The starting design was a 118-residue nanobody that sat across a helix and neighbouring strands of Rpo5, a subunit of DNA-directed RNA polymerase.

Target sequence: MKFKLQDHMLVPKHEVLSKEEAEELLKILGIGKEQLPKIKADDPIAKEIGAKPGDIVKITRKSLTAGESVFYRLVV

Starting nanobody: EVQLVESGGGVVQPGGSLRLSCAASGFTLSSYLMAWYRQAAGIERELIASITTGGSTNYVDSVKGRFTISRDNSENTMYLQMNSLRAEDTGLYYCARIDVSDGRLAYWGQGTLVTVSS

Modelled complex:
Amino acid sequence: MKFKLQDHMLVPKHEVLSKEEAEELLKILGIGKEQLPKIKADDPIAKEIGAKPGDIVKITRKSLTAGESVFYRLVV
Amino acid sequence: EVQLVESGGGVVQPGGSLRLSCAASGFTLSSYLMAWYRQAAGIERELIASITTGGSTNYVDSVKGRFTISRDNSENTMYLQMNSLRAEDTGLYYCARIDVSDGRLAYWGQGTLVTVSS
Repeated sequence: MKFKLQDHMLVPKHEVLSKEEAEELLKILGIGKEQLPKIKADDPIAKEIGAKPGDIVKITRKSLTAGESVFYRLVV
Repeated sequence: EVQLVESGGGVVQPGGSLRLSCAASGFTLSSYLMAWYRQAAGIERELIASITTGGSTNYVDSVKGRFTISRDNSENTMYLQMNSLRAEDTGLYYCARIDVSDGRLAYWGQGTLVTVSS
């Protein structure tokens, strides 16, 4: 059984940042990683991309009206 | 195409003020982590301020209390208000759209020059 609706524009792209990318992001933000919003490691999307606790994920949401938006979350 | 155009630089005396603008096109400014950097002669670009999609701001210690980052979403423009300017604030000021996961740090504008001298 397959439901393909969830892989269209309502499902944001998730990418795991490298260690170096995460460090640079936190420097730009001026925060510690624990101050980021969280996503759980057992979240289906986190599992799909292989994200582990302690990783930072970049989330890109596309909208037909607003274009792209980008968010960051700590995997816990 | 992503474009960032800085303006508002100039020559000012120590203690003076300037307001820099960064006009963005090809993307919605409030949907990205945005920052101001500056580069003095012979030095790498340094972060000075950032603003998140939610409007939270960060400043490096050397500019805290003197500089204010802000944006006007209706004009798709970011600003840097610079008060109590010092000689060490002289440099080329860049706005940046941060994108660390594309193998580059940011998309950059061409810069606007700020000179603080008596």

With each chain numbered sequentially, the helical side of the site centred on target Ile28. Binder Leu33, Leu47, Ser50 and Ile98 gathered around it, while Ser50 and Asn58 hydrogen-bonded to its backbone. Binder Val100 lay against target Leu17 and Glu21, and Leu105 against Glu24. On the strand side, Ser31 and Tyr32 of CDR1 ran along target Glu68 to Val70, and Asp99 and Ser101 of CDR3 engaged target Lys58.

All structures here were computed, so every effect on binding is a prediction rather than a measurement. Each step made substitutions in the best design so far, called the reference, and was judged against it.

## Step 1: Ser31→Tyr

For the Ser31→Tyr variant, predicted binding to the target deteriorated sharply. The serine had rested against target Ser69, with a main-chain hydrogen bond to the backbone of Val70. A phenol ring may be too bulky for so close an approach, but the variant could not be placed reliably, and the start remained the reference.

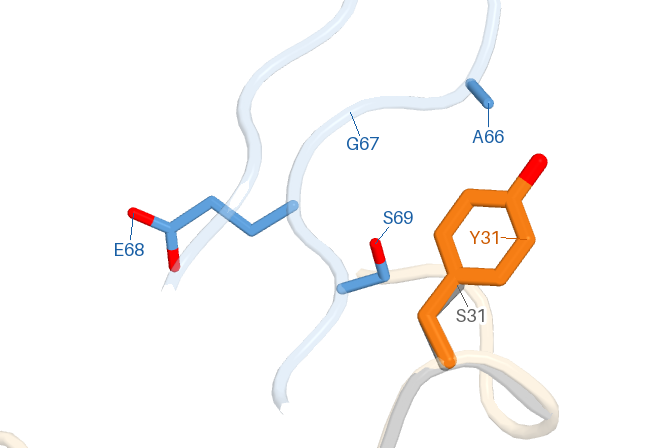
Ser31→Tyr laid onto the earlier pose, with the old side chain gray, the new one orange and target Ala66, Gly67, Glu68 and Ser69 blue. Throughout, dashed lines are the polar contacts of just the one model drawn; the text counts only contacts that most of the models share.

## Step 2: Asn58→Thr

Against the target, the Asn58→Thr form was predicted to perform worse than the reference. This CDR2 asparagine had bonded to the backbone of target Ile28 and touched Leu29 and Gly30. Threonine is also polar but shorter, and perhaps could not span the gap. No dependable pose was available to check this, and asparagine stayed.

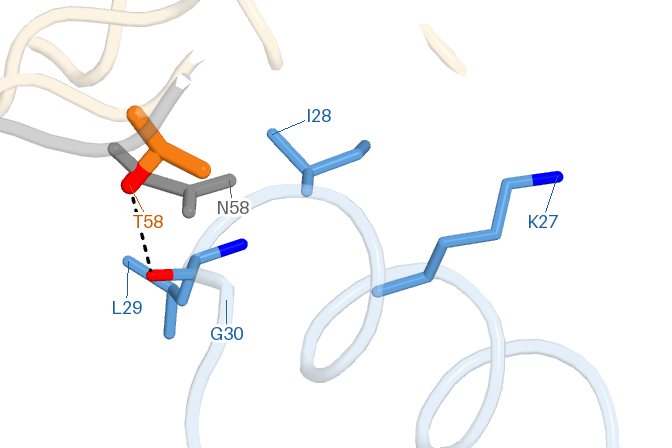
Asn58→Thr beside target Lys27, Ile28, Leu29 and Gly30.

## Step 3: Ser50→Ile

With Ser50→Ile in place, predicted binding fell steeply. Ser50, in CDR2, had nestled against target Ile28 and hydrogen-bonded to its backbone. Isoleucine removes the hydroxyl and adds branched bulk, either of which could have hurt, though the variant's placement was uncertain. Serine was retained.

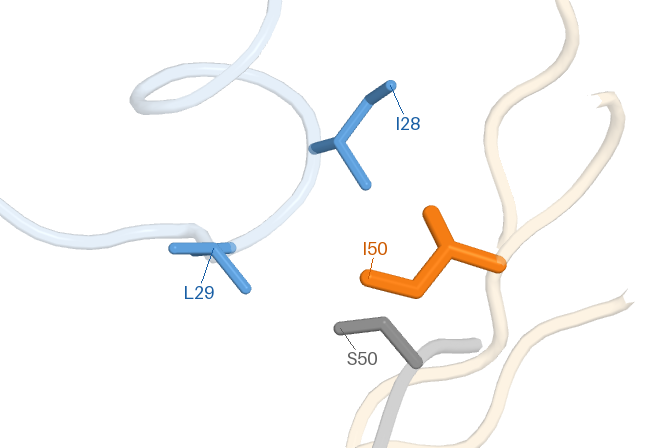
Ser50→Ile next to target Ile28 and Leu29.

## Step 4: Leu33→Ile

For the Leu33→Ile variant, modelled binding improved, and it became the reference. Leucine at this CDR1 position had contacted target Ile28 and Leu29, whereas isoleucine contacted Leu29 and Tyr72. The side chains are equal in size, so the gain plausibly came from shape, with the relocated branch better fitting the hydrophobic surface between helix and strand.

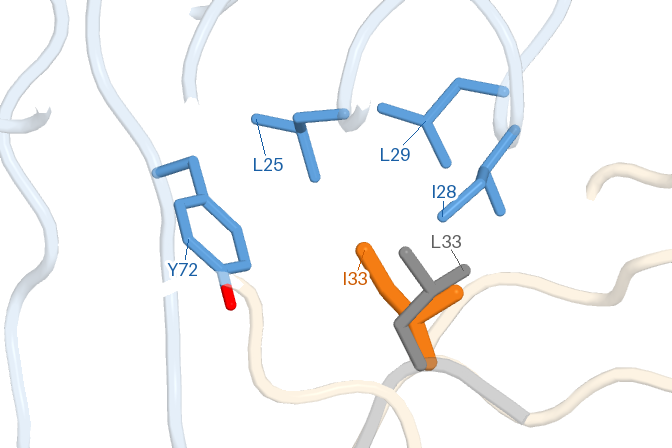
Leu33→Ile among target Leu25, Ile28, Leu29 and Tyr72.

## Step 5: Ser101→Arg

The Ser101→Arg form was predicted to perform far worse than the reference and was dropped. Serine had hydrogen-bonded to target Lys58. Arginine would bring a long, positively charged side chain near that lysine, so repulsion or crowding seemed likely, although no trustworthy pose emerged.

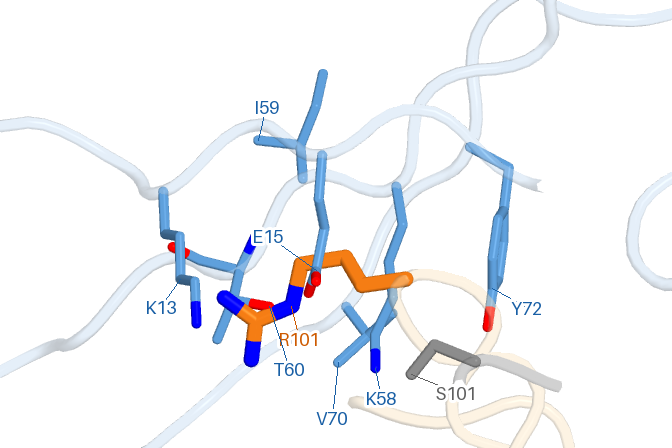
Ser101→Arg laid onto the earlier pose, near target Lys13, Glu15, Lys58 and Thr60.

## Step 6: Ser31→Tyr

With Ser31→Tyr in place, now alongside Ile33, predicted binding again fell steeply. Tyrosine kept the contact with target Ser69 and the backbone bond to Val70, but the nanobody shifted. Binder Ser101 lost its hydrogen bond to target Lys58, and the backbone of binder Gly103 lost its bond to target Glu21. Making room for the ring in CDR1 apparently cost contacts in CDR3, and the reference stood.

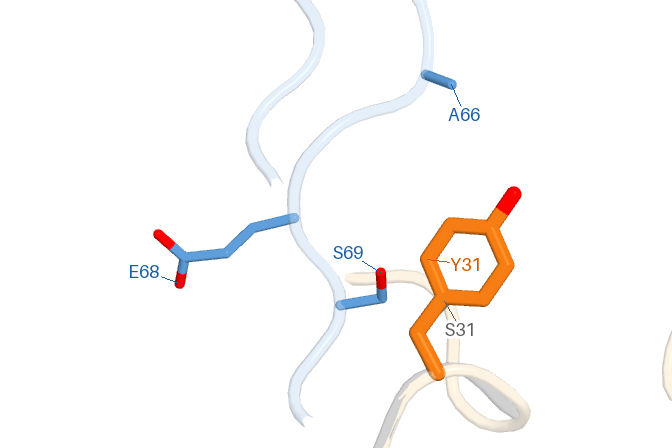
Ser31→Tyr with target Ala66, Glu68 and Ser69.

## Step 7: Thr53→Asn

For the Thr53→Asn variant, computed binding improved. Threonine in CDR2 had only grazed target Val70, while asparagine hydrogen-bonded to that residue's backbone. The amide's extra reach probably let it meet a polar group on the strand. Asn53 was carried forward with Ile33.

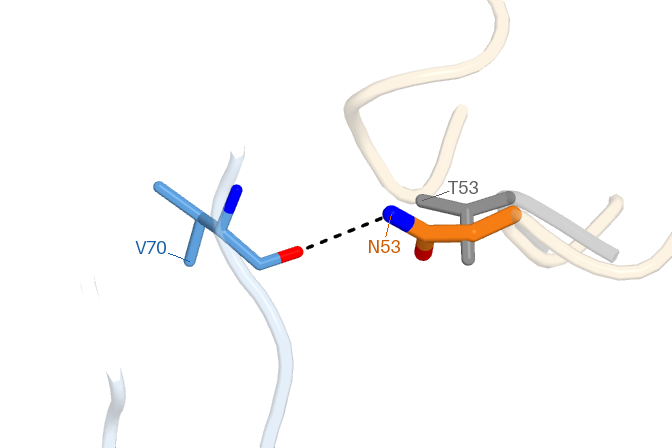
Thr53→Asn beside target Val70.

## Step 8: Ser31→Arg/Ser50→Thr/Leu105→His

The Ser31→Arg/Ser50→Thr/Leu105→His form was predicted to fare far worse than the reference and was set aside. Ser31 had lain along the target strand, Ser50 had bonded to target Ile28, and Leu105 in the reference leaned on target Glu24 and Ile28. Both sides of the site were thus altered at once, and without a reliable pose the blame could not be divided.

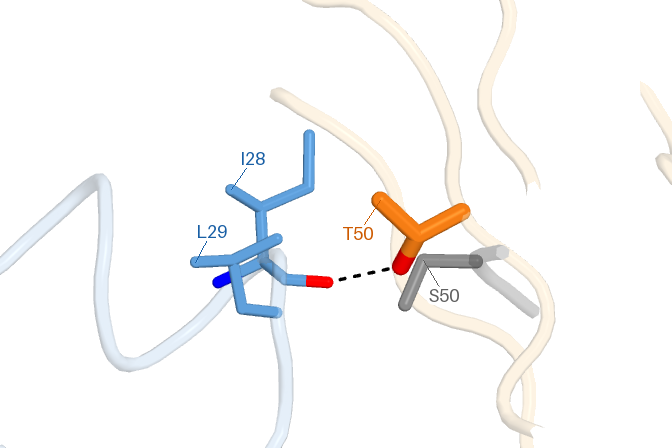
Ser50→Thr with target Ile28 and Leu29.

## Step 9: Val100→Asn

With Val100→Asn in place, predicted binding dropped a long way. In the reference, this CDR3 valine sat against target Leu17, Glu21 and Leu25. An amide between those leucines would presumably shed water without finding good partners in return. The variant had no convincing placement, and valine stayed.

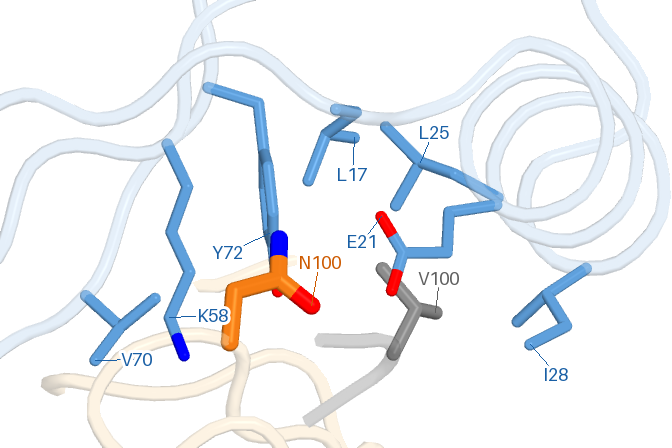
Val100→Asn laid onto the earlier pose, among target Leu17, Glu21, Leu25 and Tyr72.

## Step 10: Ser50→Phe

For the Ser50→Phe variant, modelled binding deteriorated severely. The ring lay against target Leu29 and Ile31, and the serine's bond to target Ile28 was gone. Binder Leu47 moved from target Ile28 to Leu29, while binder Asn58 lost its hold on both. Binder Tyr37 gained a bond to the Ile28 backbone and Asn53 reached target Phe71, but this rearrangement evidently did not compensate, and the variant was discarded.

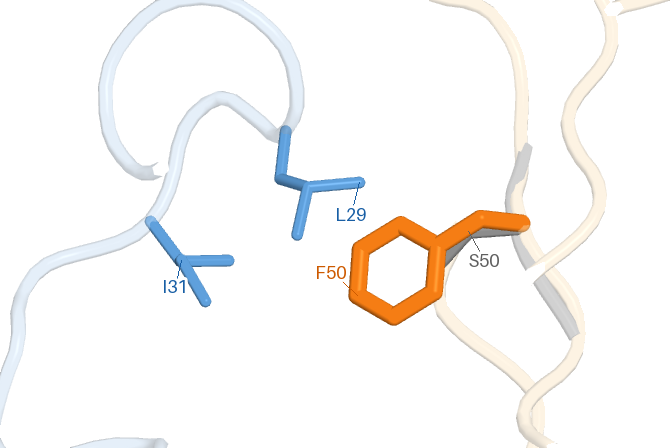
Ser50→Phe by target Leu29 and Ile31, with the old binder laid onto the new pose.

## Step 11: Ser50→Met

The Ser50→Met form was predicted to perform far worse than the reference. Methionine merely brushed target Leu29, and binder Asn58 again let go of target Ile28 and Leu29, although the backbone of binder Val100 gained a bond to target Tyr72. Even flexible bulk at position 50 seemed to dislodge Asn58, and serine remained.

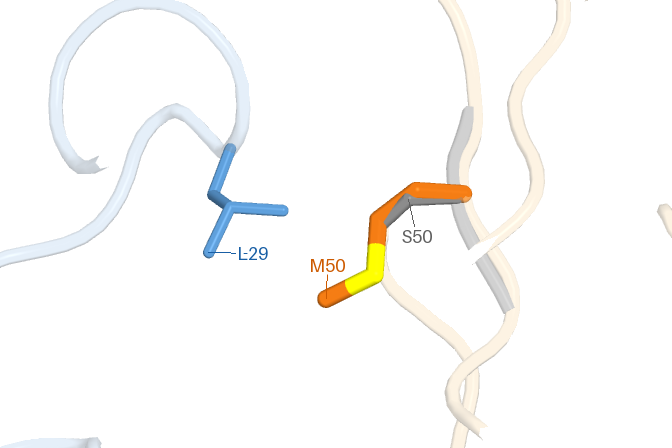
Ser50→Met by target Leu29, with the old binder laid onto the new pose.

## Step 12: Tyr32→Ala/Val100→Leu/Ser101→Tyr

With Tyr32→Ala/Val100→Leu/Ser101→Tyr in place, predicted binding fell heavily, leaving the reference unchanged. Tyr32 had covered target Glu68 and Val70 and hydrogen-bonded to Glu68, which alanine's methyl group could hardly reproduce. The other substitutions enlarged the side chains facing target Leu25 and Lys58. The pose was unresolved, as was each substitution's share of the loss.

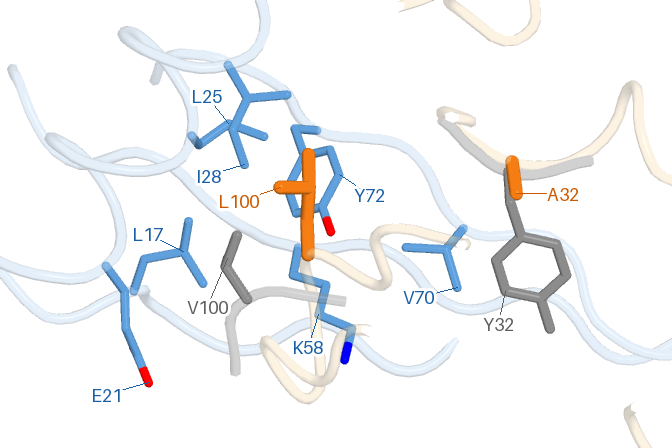
Val100→Leu and Tyr32→Ala laid onto the earlier pose, with target Leu17, Leu25, Lys58 and Val70.

## Step 13: Ser31→Lys/Tyr32→Asn/Leu105→Arg

For the Ser31→Lys/Tyr32→Asn/Leu105→Arg variant, computed binding deteriorated greatly. Lys31 only skimmed target Ser69 and Val70, without the serine's main-chain bond, and Arg105 gave up the leucine's contacts with the helix. Asn32 exchanged the ring's packing for contact with target Ser69 and bonds to the backbone of Glu68 and Val70.

Elsewhere, binder Thr28 made a backbone bond with target Ala66, binder Arg97 formed a salt bridge with target Glu68, and Val100 met target Tyr72. These gains apparently counted for less than the losses, and nothing was carried forward.

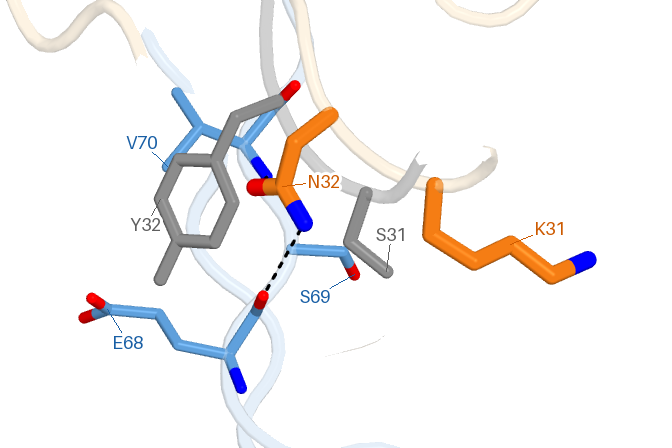
Tyr32→Asn and Ser31→Lys along target Glu68, Ser69 and Val70.

## Step 14: Tyr32→Ala

The Tyr32→Ala form was predicted to do far worse than the reference, so tyrosine stayed. No secure pose was found, but the likely cause was loss of the ring over target Glu68 and Val70, together with its hydrogen bond to Glu68. This substitution alone could have accounted for step 12, though that did not clear its companions.

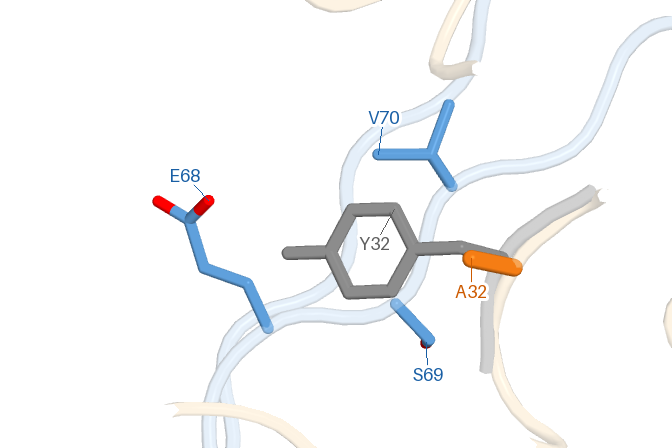
Tyr32→Ala laid onto the earlier pose, by target Glu68, Ser69 and Val70.

## Step 15: Ser31→Asn/Val100→Leu/Arg104→Glu

With Ser31→Asn/Val100→Leu/Arg104→Glu in place, predicted binding fell sharply, and the reference held. Ser31 and Val100 had contacted the target's strand and helix respectively, whereas Arg104 had no persistent partner on the target. Reversing its charge might have disturbed CDR3 or repelled the helix's glutamates, but the variant could not be positioned with confidence and the contacts did not explain the result.

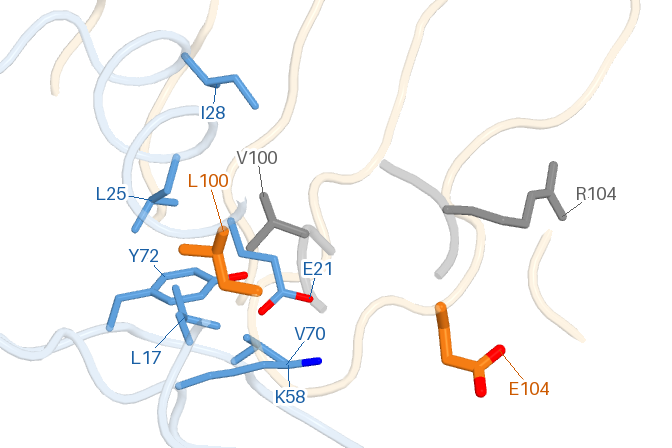
Val100→Leu and Arg104→Glu laid onto the earlier pose, with target Leu17, Glu21, Leu25 and Ile28.

## Step 16: Ser31→Asn/Asn53→Ser/Val100→Leu

For the Ser31→Asn/Asn53→Ser/Val100→Leu variant, predicted binding improved, making it the reference. Asn31 preserved the serine's contacts, touched target Glu68, and added hydrogen bonds to the backbone of Ala66 and Glu68. Leu100 kept target Leu25 and traded Leu17 and Glu21 for Glu24. Ser53 lost the bond to target Val70, and binder Leu105 left target Ile28.

The new backbone bonds may have outweighed those losses, but no substitution was isolated. Since Asn31 and Leu100 also appeared in step 15, the contrast lay in position 104, position 53 or both.

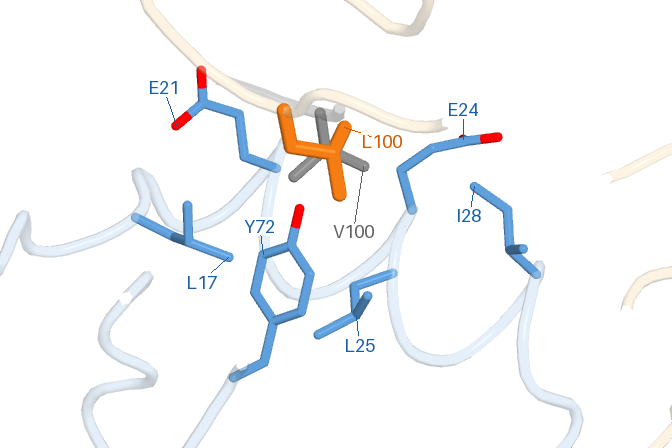
Val100→Leu among target Leu17, Glu21, Glu24 and Leu25.

## Step 17: Ile33→Leu/Asn58→Gly/Asp99→Tyr

The Ile33→Leu/Asn58→Gly/Asp99→Tyr form was predicted to perform far worse than the reference and was not kept. It replaced the isoleucine resting on target Leu29 and Tyr72, removed the amide bonded to target Ile28, and abolished the charge paired with target Lys58. Any of these could have hurt, and there was no reliable pose to distinguish them.

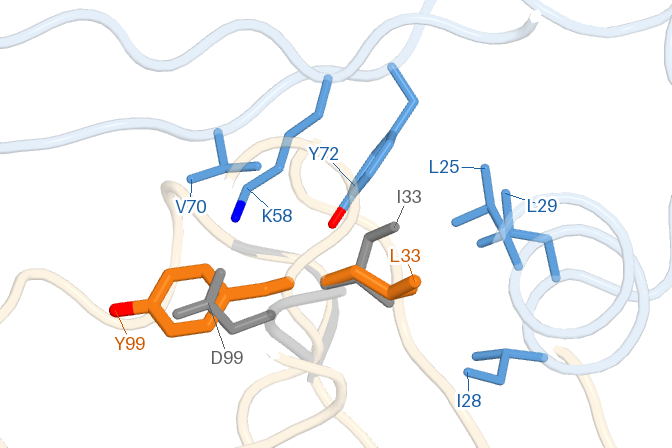
Ile33→Leu and Asp99→Tyr laid onto the earlier pose, with target Ile28, Leu29, Lys58 and Tyr72.

## The resulting design and the target's preferences

The best design came from step 16. It carried Ser31→Asn/Leu33→Ile/Thr53→Ser/Val100→Leu relative to the start, was predicted to bind far better, and had a confidently modelled interface.

Final nanobody: EVQLVESGGGVVQPGGSLRLSCAASGFTLSNYIMAWYRQAAGIERELIASITSGGSTNYVDSVKGRFTISRDNSENTMYLQMNSLRAEDTGLYYCARIDLSDGRLAYWGQGTLVTVSS

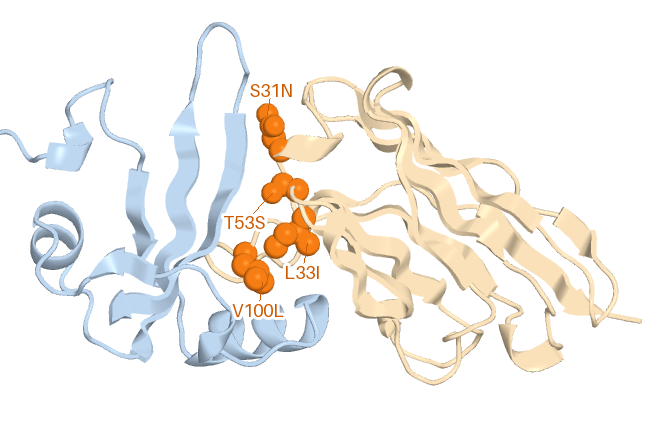
The whole final complex, with the target pale blue, the binder pale orange and side chains that differ from the start as orange spheres.

Around target Ile28 and Leu29, the predictions favored hydrophobic packing from binder Ile33, Leu47 and Ile98, with a small Ser50 and the amide of Asn58 bonding to the target backbone. Along target Glu68 to Val70, they favored a compact polar residue at binder position 31 and the ring of Tyr32. In CDR3, the best model had aliphatic side chains at 100 and 105 against the helix, Asp99 paired with target Lys58, and the backbone of Asp102 and Gly103 bonded to target Glu21. Asparagine at binder position 53 helped on its own, though the best design did without it.

The predictions argued against bulk at binder position 50, tyrosine at 31, alanine at 32, threonine at 58, asparagine at 100 and arginine at 101. Overall, they favored modest changes of shape and reach that preserved the hydrogen bonds to the backbone of target Ile28 and the main-chain pairing with target Val70.